# A minibinder against bacterial hemerythrin

The target is a bacterial hemerythrin, a member of a family of oxygen-binding iron proteins.

Target sequence: MALIEWGTDLSVEVPAFDEQHKKLIDLLNQLHDAMLQRRGREVMGPLLDELLSYTNYHFAAEERAFDRFQYPECAKHMEEHRKLLATAQELKAKHDAGSLAITVEVMDFLKKWVAEHIRKCDKLYTAFFADKAVEG

Starting design, 81 residues: SKEKREKIRKLLIKLFEKAGYPDYMADIILDSKNPKILIEIFISQNKENKEIRKAFKETLKKVAEIDEDYKEQLKELYESD

This is the structural model for those sequences.
């Protein structure tokens, strides 16, 4: 079963960011599938690296738009980005050290956090960016 | 119970807000079948902040007083120094 499926309920109505969210979700689903197939570190490690790298890229793209257009709630949003990124970095570090397995519980946590971040944090900027030329 | 869940939710929201996390983290913990592993991550993220570590311990003790399942799952996190 896919961990997350992108749908219109996750749209932030900014096409560039919707596409980036779809890619993030795809990477999460790939990591989840690899976990279900009991793939080893030679598969899980690179997938975690790719997820972390893309998360950082995506957050940077949003934060550039916040700065360029002076999004009023940018400070609070960027703080949540830092917390999510720091947690993902720690999960990767623990996994690489062998002290944490990427389990169903860890994947469920990541799924919920990403989905709620989009729903509760990213969607707040929908109206603000409606008349802006956001490139991603 | 619904009443116990709401009491615990309010405690967790207060804790997560103090630590700089969004309120929905409380719901993520409440829906988890293994909240200990998740809470350990948050404690680790804040290990250098004495005030936040104290807030975690105090909050987990209160949660344990409300719900016996949490008491058994989280005991090691609030009983250690």
């Amino acid at each position: 079963m896919a961990l997350i499926e992108w749908g219109t309920d996750l749209s932030v109505e900014v096409p560039a960011f919707d596409e980036q969210h779809k890619k993030l979700i795809d990477l999460l689903n790939q990591l989840h599938d690899a976990m279900l197939q009991r793939r080893g570190r030679e598969v899980m490690g690179p997938l975690l690296d790719e997820l972390l790298s893309y998360t950082n890229y995506h957050f940077a793209a949003e934060e550039r738009a916040f700065d360029r257009f002076q999004y009023p709630e940018c400070a609070k949003h960027m703080e949540e980005h830092r917390k999510l990124l720091a947690t993902a970095q720690e999960l990767k570090a623990k996994h690489d050290a062998g002290s944490l397995a990427i389990t169903v519980e860890v994947m469920d946590f990541l799924k919920k956090w990403v989905a709620e971040h989009i729903r509760k944090c990213d969607k707040l900027y929908t109206a603000f960016f409606a008349d802006k030329a956001v490139e991603g | 119970s619904k009443e116990k869940r709401e009491k615990i939710r309010k405690l967790l929201i207060k804790l997560f807000e103090k630590a700089g996390y969004p309120d929905y983290m409380a719901d993520i913990i409440l829906d988890s079948k293994n909240p200990k592993i998740l809470i350990e991550i948050f404690i680790s993220q804040n290990k250098e902040n004495k005030e936040i570590r104290k807030a975690f311990k105090e909050t987990l003790k209160k949660v344990a007083e409300i719900d016996e399942d949490y008491k058994e799952q989280l005991k090691e996190l609030y009983e250690s120094d």

The starting design lies across a mostly helical face of the target. From binder helix 2, Y24, M25 and I28 gather around the target's W113, and Y24 hydrogen-bonds to both W113 and E80. From helix 3, L38 and F42 rest against the target's F109, I41 meets L91, and S44 and Q45 hydrogen-bond to E90. The end of helix 1 and the following loop lie beside the target's K83 and E80. Throughout, residues numbered below 50 are the binder's and those above 70 are the target's.

All structures and outcomes here come from a prediction model, and real binding may differ. Each candidate is built from the running best and compared with it.

## Helices 2 and 3 beside F109 and W113

Q: Does I28V/N46E compromise recognition of the target?

A: Yes, predicted recognition suffers, and the starting design stays. The shorter V28 in helix 2 keeps the target's F109 and K112 but loses W113. In helix 3, E46 forms a new salt bridge with K83, while Q45 moves its hydrogen bonding from E90 to T87. An exposed salt bridge may be poor compensation for lost nonpolar contact, though the two replacements cannot be separated.

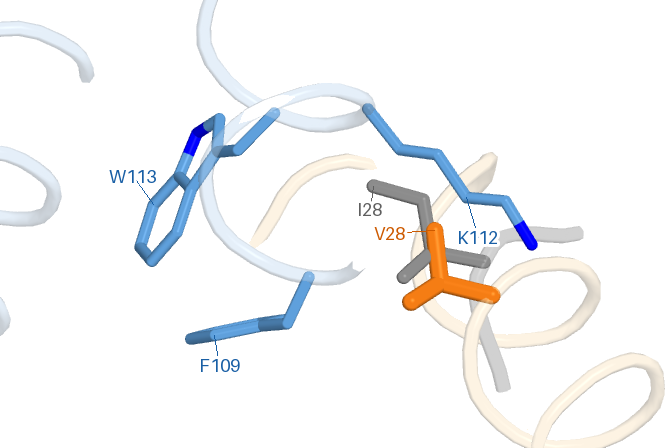
I28V beside the target's F109, K112 and W113, with the old side chain gray, the new one orange and target residues blue. Throughout, dashed lines are the polar contacts of just the one model drawn; only those that persist from model to model count as bonds in the text.

Q: What is the expected binding consequence of M25L/I29L?

A: Improvement, and this candidate becomes the running best. M25 touched only the target's W113, whereas L25 reaches F109 too. L29 grazes F109, where I29 had no steady contact, although I28 loses W113. Branched, nonpolar leucines plausibly fit these aromatic rings well, but the credit belongs to the pair.

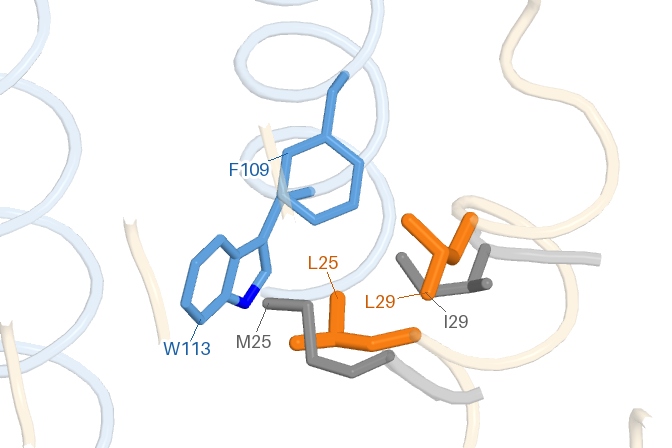
M25L/I29L with the target's F109 and W113.

Q: Does I28V/F42L make this a better binder?

A: No, it is predicted to be far worse. V28 gives up the target's E116, and L42 in helix 3 leaves F109, merely brushing T87. The binder's D31 gains K112 while Y21 loses W113. Both side chains shrink, and losing ring-to-ring contact with F109 may be especially costly.

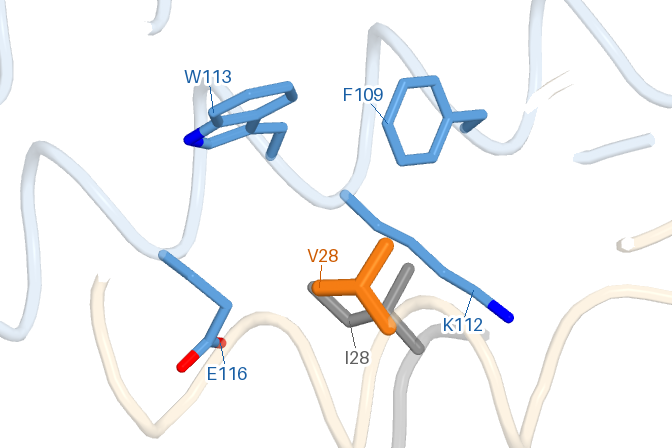
I28V with the target's F109, K112, W113 and E116.

## Helix 3 and the first loop

Q: Is Y21D/L38W an upgrade over the running best for binding?

A: No, it is a steep predicted downgrade, and the model cannot place the binder reliably. Loop residue Y21 lay against the target's K83 and W113, and L38 against F109. Aspartate removes a broad ring and tryptophan may be too bulky, but either could be responsible.

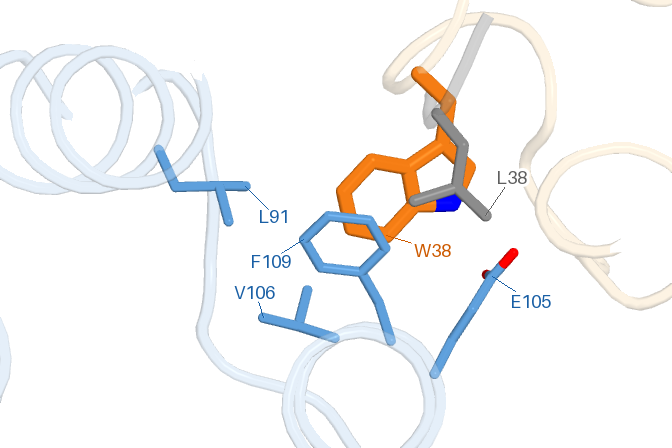
L38W with the target's L91, E105, V106 and F109.

Q: What's the binding verdict on I41Q/Q45V?

A: Unfavorable: much weaker predicted binding, with no dependable arrangement of the complex. In the running best, I41 leans on the target's E90 and K94, while Q45 touches A86 and hydrogen-bonds to T87. Glutamine makes a nonpolar position polar, and valine's side chain cannot hydrogen-bond, so both may be mismatched.

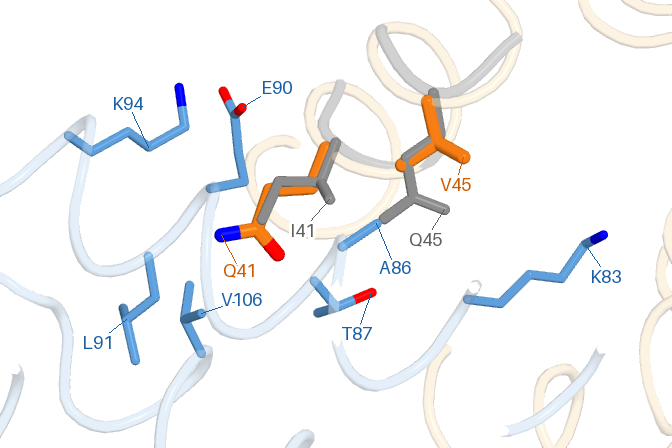
I41Q/Q45V laid onto the earlier design's pose, with the target's A86, T87, E90, L91 and K94.

Q: Does L38F compromise recognition of the target?

A: No, predicted recognition improves, and L38F joins the running best. Leucine reached only the target's F109, but phenylalanine spans T87, L91, V106 and F109. The binder's I28 regains W113 and L29 settles against F109, although Y21 loses W113. This lone replacement earns the credit, probably because its flat ring fills a largely nonpolar hollow.

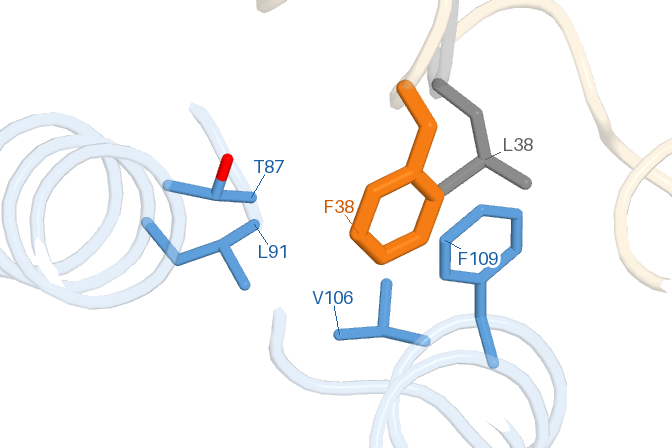
L38F among the target's T87, L91, V106 and F109.

## The rim and the center of the interface

Q: What verdict describes the predicted effect of I28G/N34D on binding?

A: Decline. I28 covered the target's F109, K112 and W113, while glycine only skims F109 and K112. The binder's Y24 also loses K120. D34, in a loop, touches E105 just as N34 did. The likelier cause is glycine, which removes nonpolar surface and may loosen helix 2.

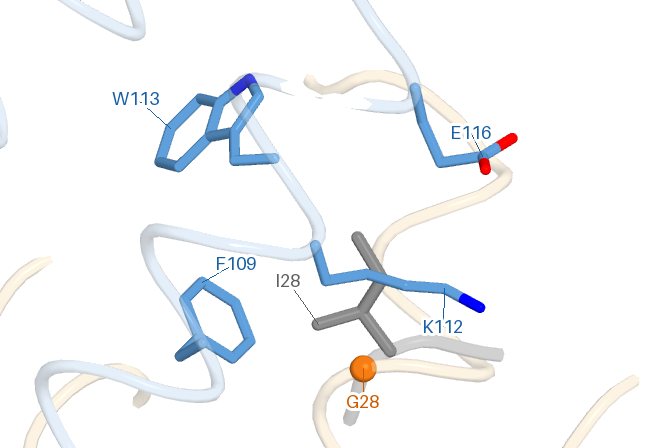
I28G with the target's F109, K112, W113 and E116.

Q: Is the binder any better with N34D/S44N?

A: No, it is predicted to be about the same, so neither replacement is kept. D34 still meets the target's E105, despite their like charges. N44 in helix 3 rests against E90 and hydrogen-bonds to it, where S44 made only slight contact. An exposed hydrogen bond competes with water, which may explain the lack of gain.

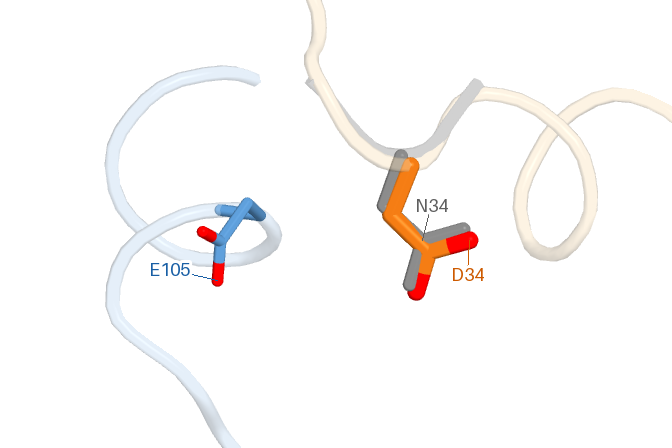
N34D beside the target's E105.

Q: Would F38H/I41F be a binding upgrade over the running best?

A: No, the model predicts a large downgrade and finds no convincing placement. F38 filled the space among the target's T87, L91, V106 and F109, with I41 alongside on T87, E90 and L91. Histidine brings polar atoms to that patch, and phenylalanine at 41 may crowd it.

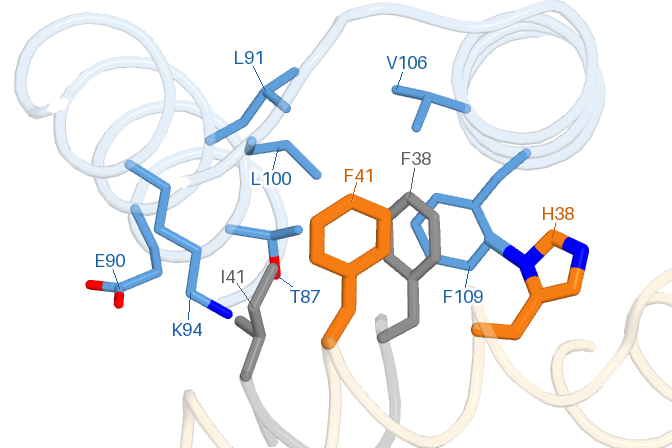
F38H/I41F with the target's T87, E90, L91, V106 and F109.

## Contacts from K83 to F109

Q: What's the verdict on binding for Y21G/L29Y?

A: Strongly unfavorable in the prediction, which leaves the binder's position uncertain. Y21 lay along the target's K83, and L29 against F109. Glycine strips away the loop's ring, while tyrosine adds bulk and a hydroxyl beside a nonpolar surface. This candidate cannot tell those effects apart.

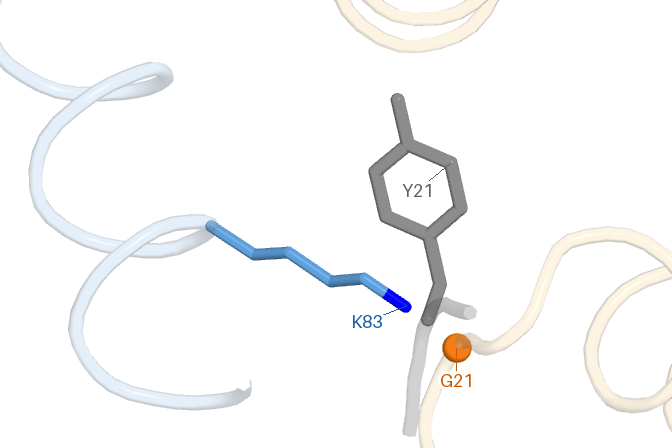
Y21G beside the target's K83.

Q: Is recognition of the target compromised by L25W/P35I?

A: Yes, predicted recognition is badly compromised. W25 keeps the target's W113 but trades F109 for K83 and L84. The binder's Y24 loses its hydrogen bond and packing with W113, and N34 loses E105. New contacts form at E116, K112 and K94, but position 35, at the start of helix 3, makes no steady contact either way. The large ring may displace Y24, though losing proline could also alter the binder's shape.

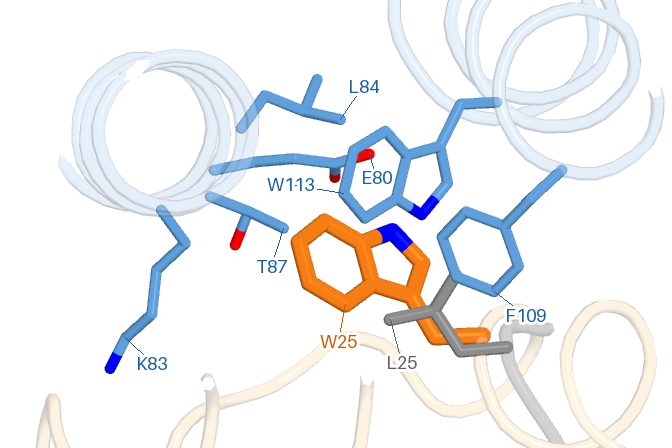
L25W with the target's K83, L84, F109 and W113.

Q: How would one word sum up the modelled binding consequence of F38L/Q45R?

A: Decline, and a large one. Back as leucine, position 38 touches only the target's F109. R45 lies against A86 and E90 but lacks glutamine's hydrogen bond to T87. The binder's I28, L29 and I41 lose W113, F109 and T87 respectively, though Y21 regains W113. Undoing L38F probably explains part of the drop, and arginine's share is unknown.

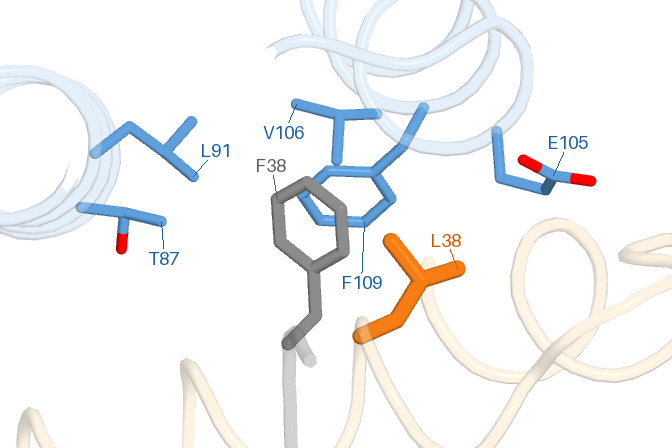
F38L with the target's T87, L91, V106 and F109.

Q: Does I41P make for a better binder?

A: No, a far worse one is predicted, with no trustworthy docking. I41 covered the target's T87, E90 and L91. Proline has less reach and cannot donate a backbone hydrogen bond, so it probably distorts helix 3, which also carries F38 and F42.

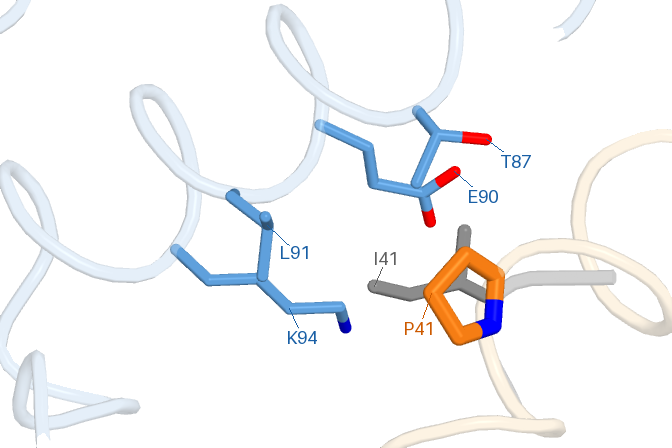
I41P laid onto the earlier design's pose, with the target's T87, E90, L91 and K94.

## Helix 2 and the loop before it

Q: For binding, is L25P an upgrade over the running best?

A: No, it is a major predicted downgrade. L25 bridged the target's F109 and W113, and proline retains only W113. Methionine also lacked F109, so the size of this loss may additionally reflect strain in helix 2.

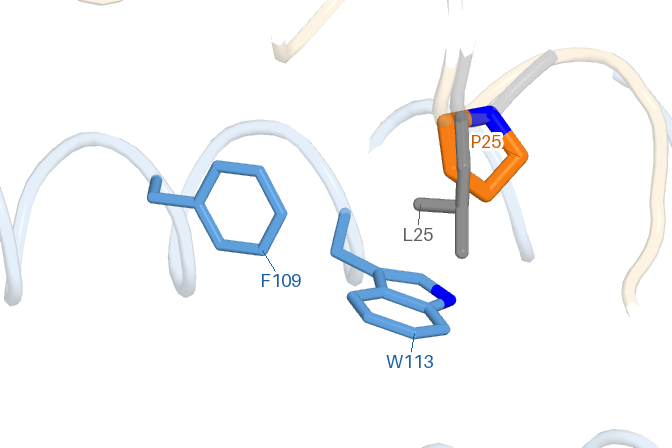
L25P with the target's F109 and W113.

Q: What binding verdict does G20I receive?

A: Unfavorable: binding is expected to be much weaker, and the model settles on no reliable complex. G20 only lightly touched the target's E79 and K83, so its contacts explain little. Glycine just after a helix often adopts backbone angles that isoleucine tolerates poorly, which may apply here.

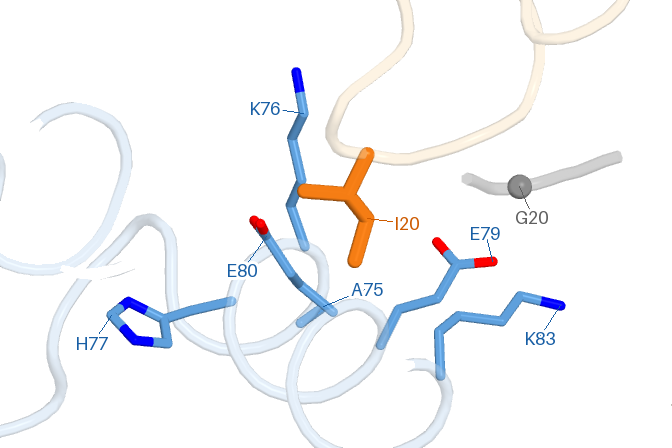
G20I laid onto the earlier design's pose, with the target's E79, E80 and K83.

Q: Does L29F compromise the binder's recognition of the target?

A: No, predicted recognition is essentially unaffected, and L29 stays. F29 only brushes the target's F109, which leucine met more fully. The binder's F42 loses F109, while I37 gains K94. The extra bulk seems to rearrange contacts without net benefit.

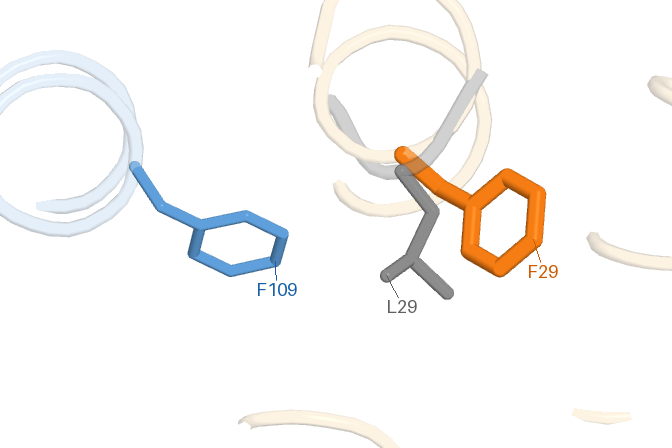
L29F beside the target's F109.

Q: What does Y21G alone do to predicted binding?

A: Weakens it, and by a lot. Tyrosine lay against the target's K83, which glycine hardly reaches. The ring probably covers the lysine's hydrocarbon stem and may steady the loop. This replacement is harmful even without L29Y, so it may explain much of that earlier pair's result.

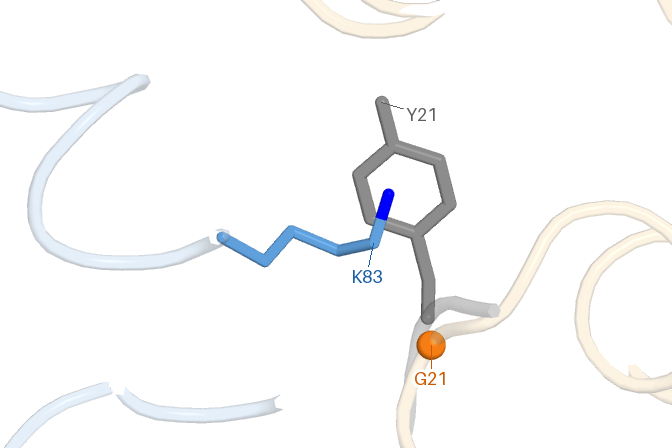
Y21G alone, beside the target's K83.

## What this target wants from a binder

The overall best design carries M25L/I29L/L38F. It is predicted to bind far better than the start, with a confidently modelled interface.

Final design: SKEKREKIRKLLIKLFEKAGYPDYLADILLDSKNPKIFIEIFISQNKENKEIRKAFKETLKKVAEIDEDYKEQLKELYESD

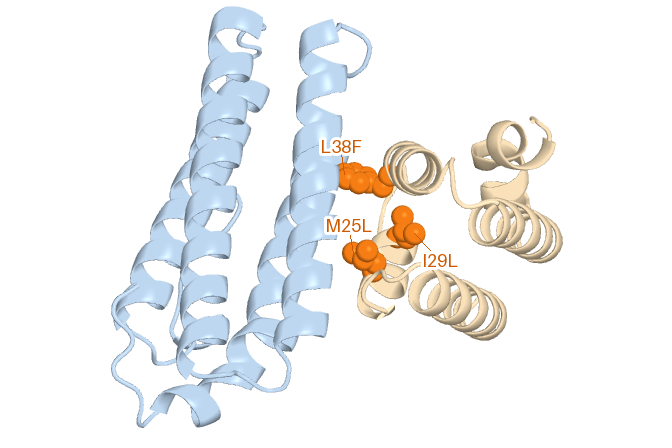
The whole final complex, with the target pale blue, the binder pale orange and the side chains changed by M25L/I29L/L38F as orange spheres.

The predictions favor close nonpolar cover of the target's F109 and W113, supplied by the binder's L25, I28, L29 and F42. The clearest single gain is phenylalanine at binder position 38, reaching T87, L91, V106 and F109, with I41 alongside. At the edge, they favor keeping G20 in the turn and Y21 against K83. Y24 hydrogen-bonds to E80 and W113, and Q45 to T87, though Y24 is never varied and Q45 never alone.

The predictions argue against proline at 25 or 41 and, on evidence from paired replacements, against smaller side chains at 28 or 42, tryptophan at 25 or 38, and polar residues at 38 or 41. Candidates that add a salt bridge or hydrogen bond at the rim show no predicted gain, so the favored approach is to fit the nonpolar center closely while preserving the binder's helices and turn.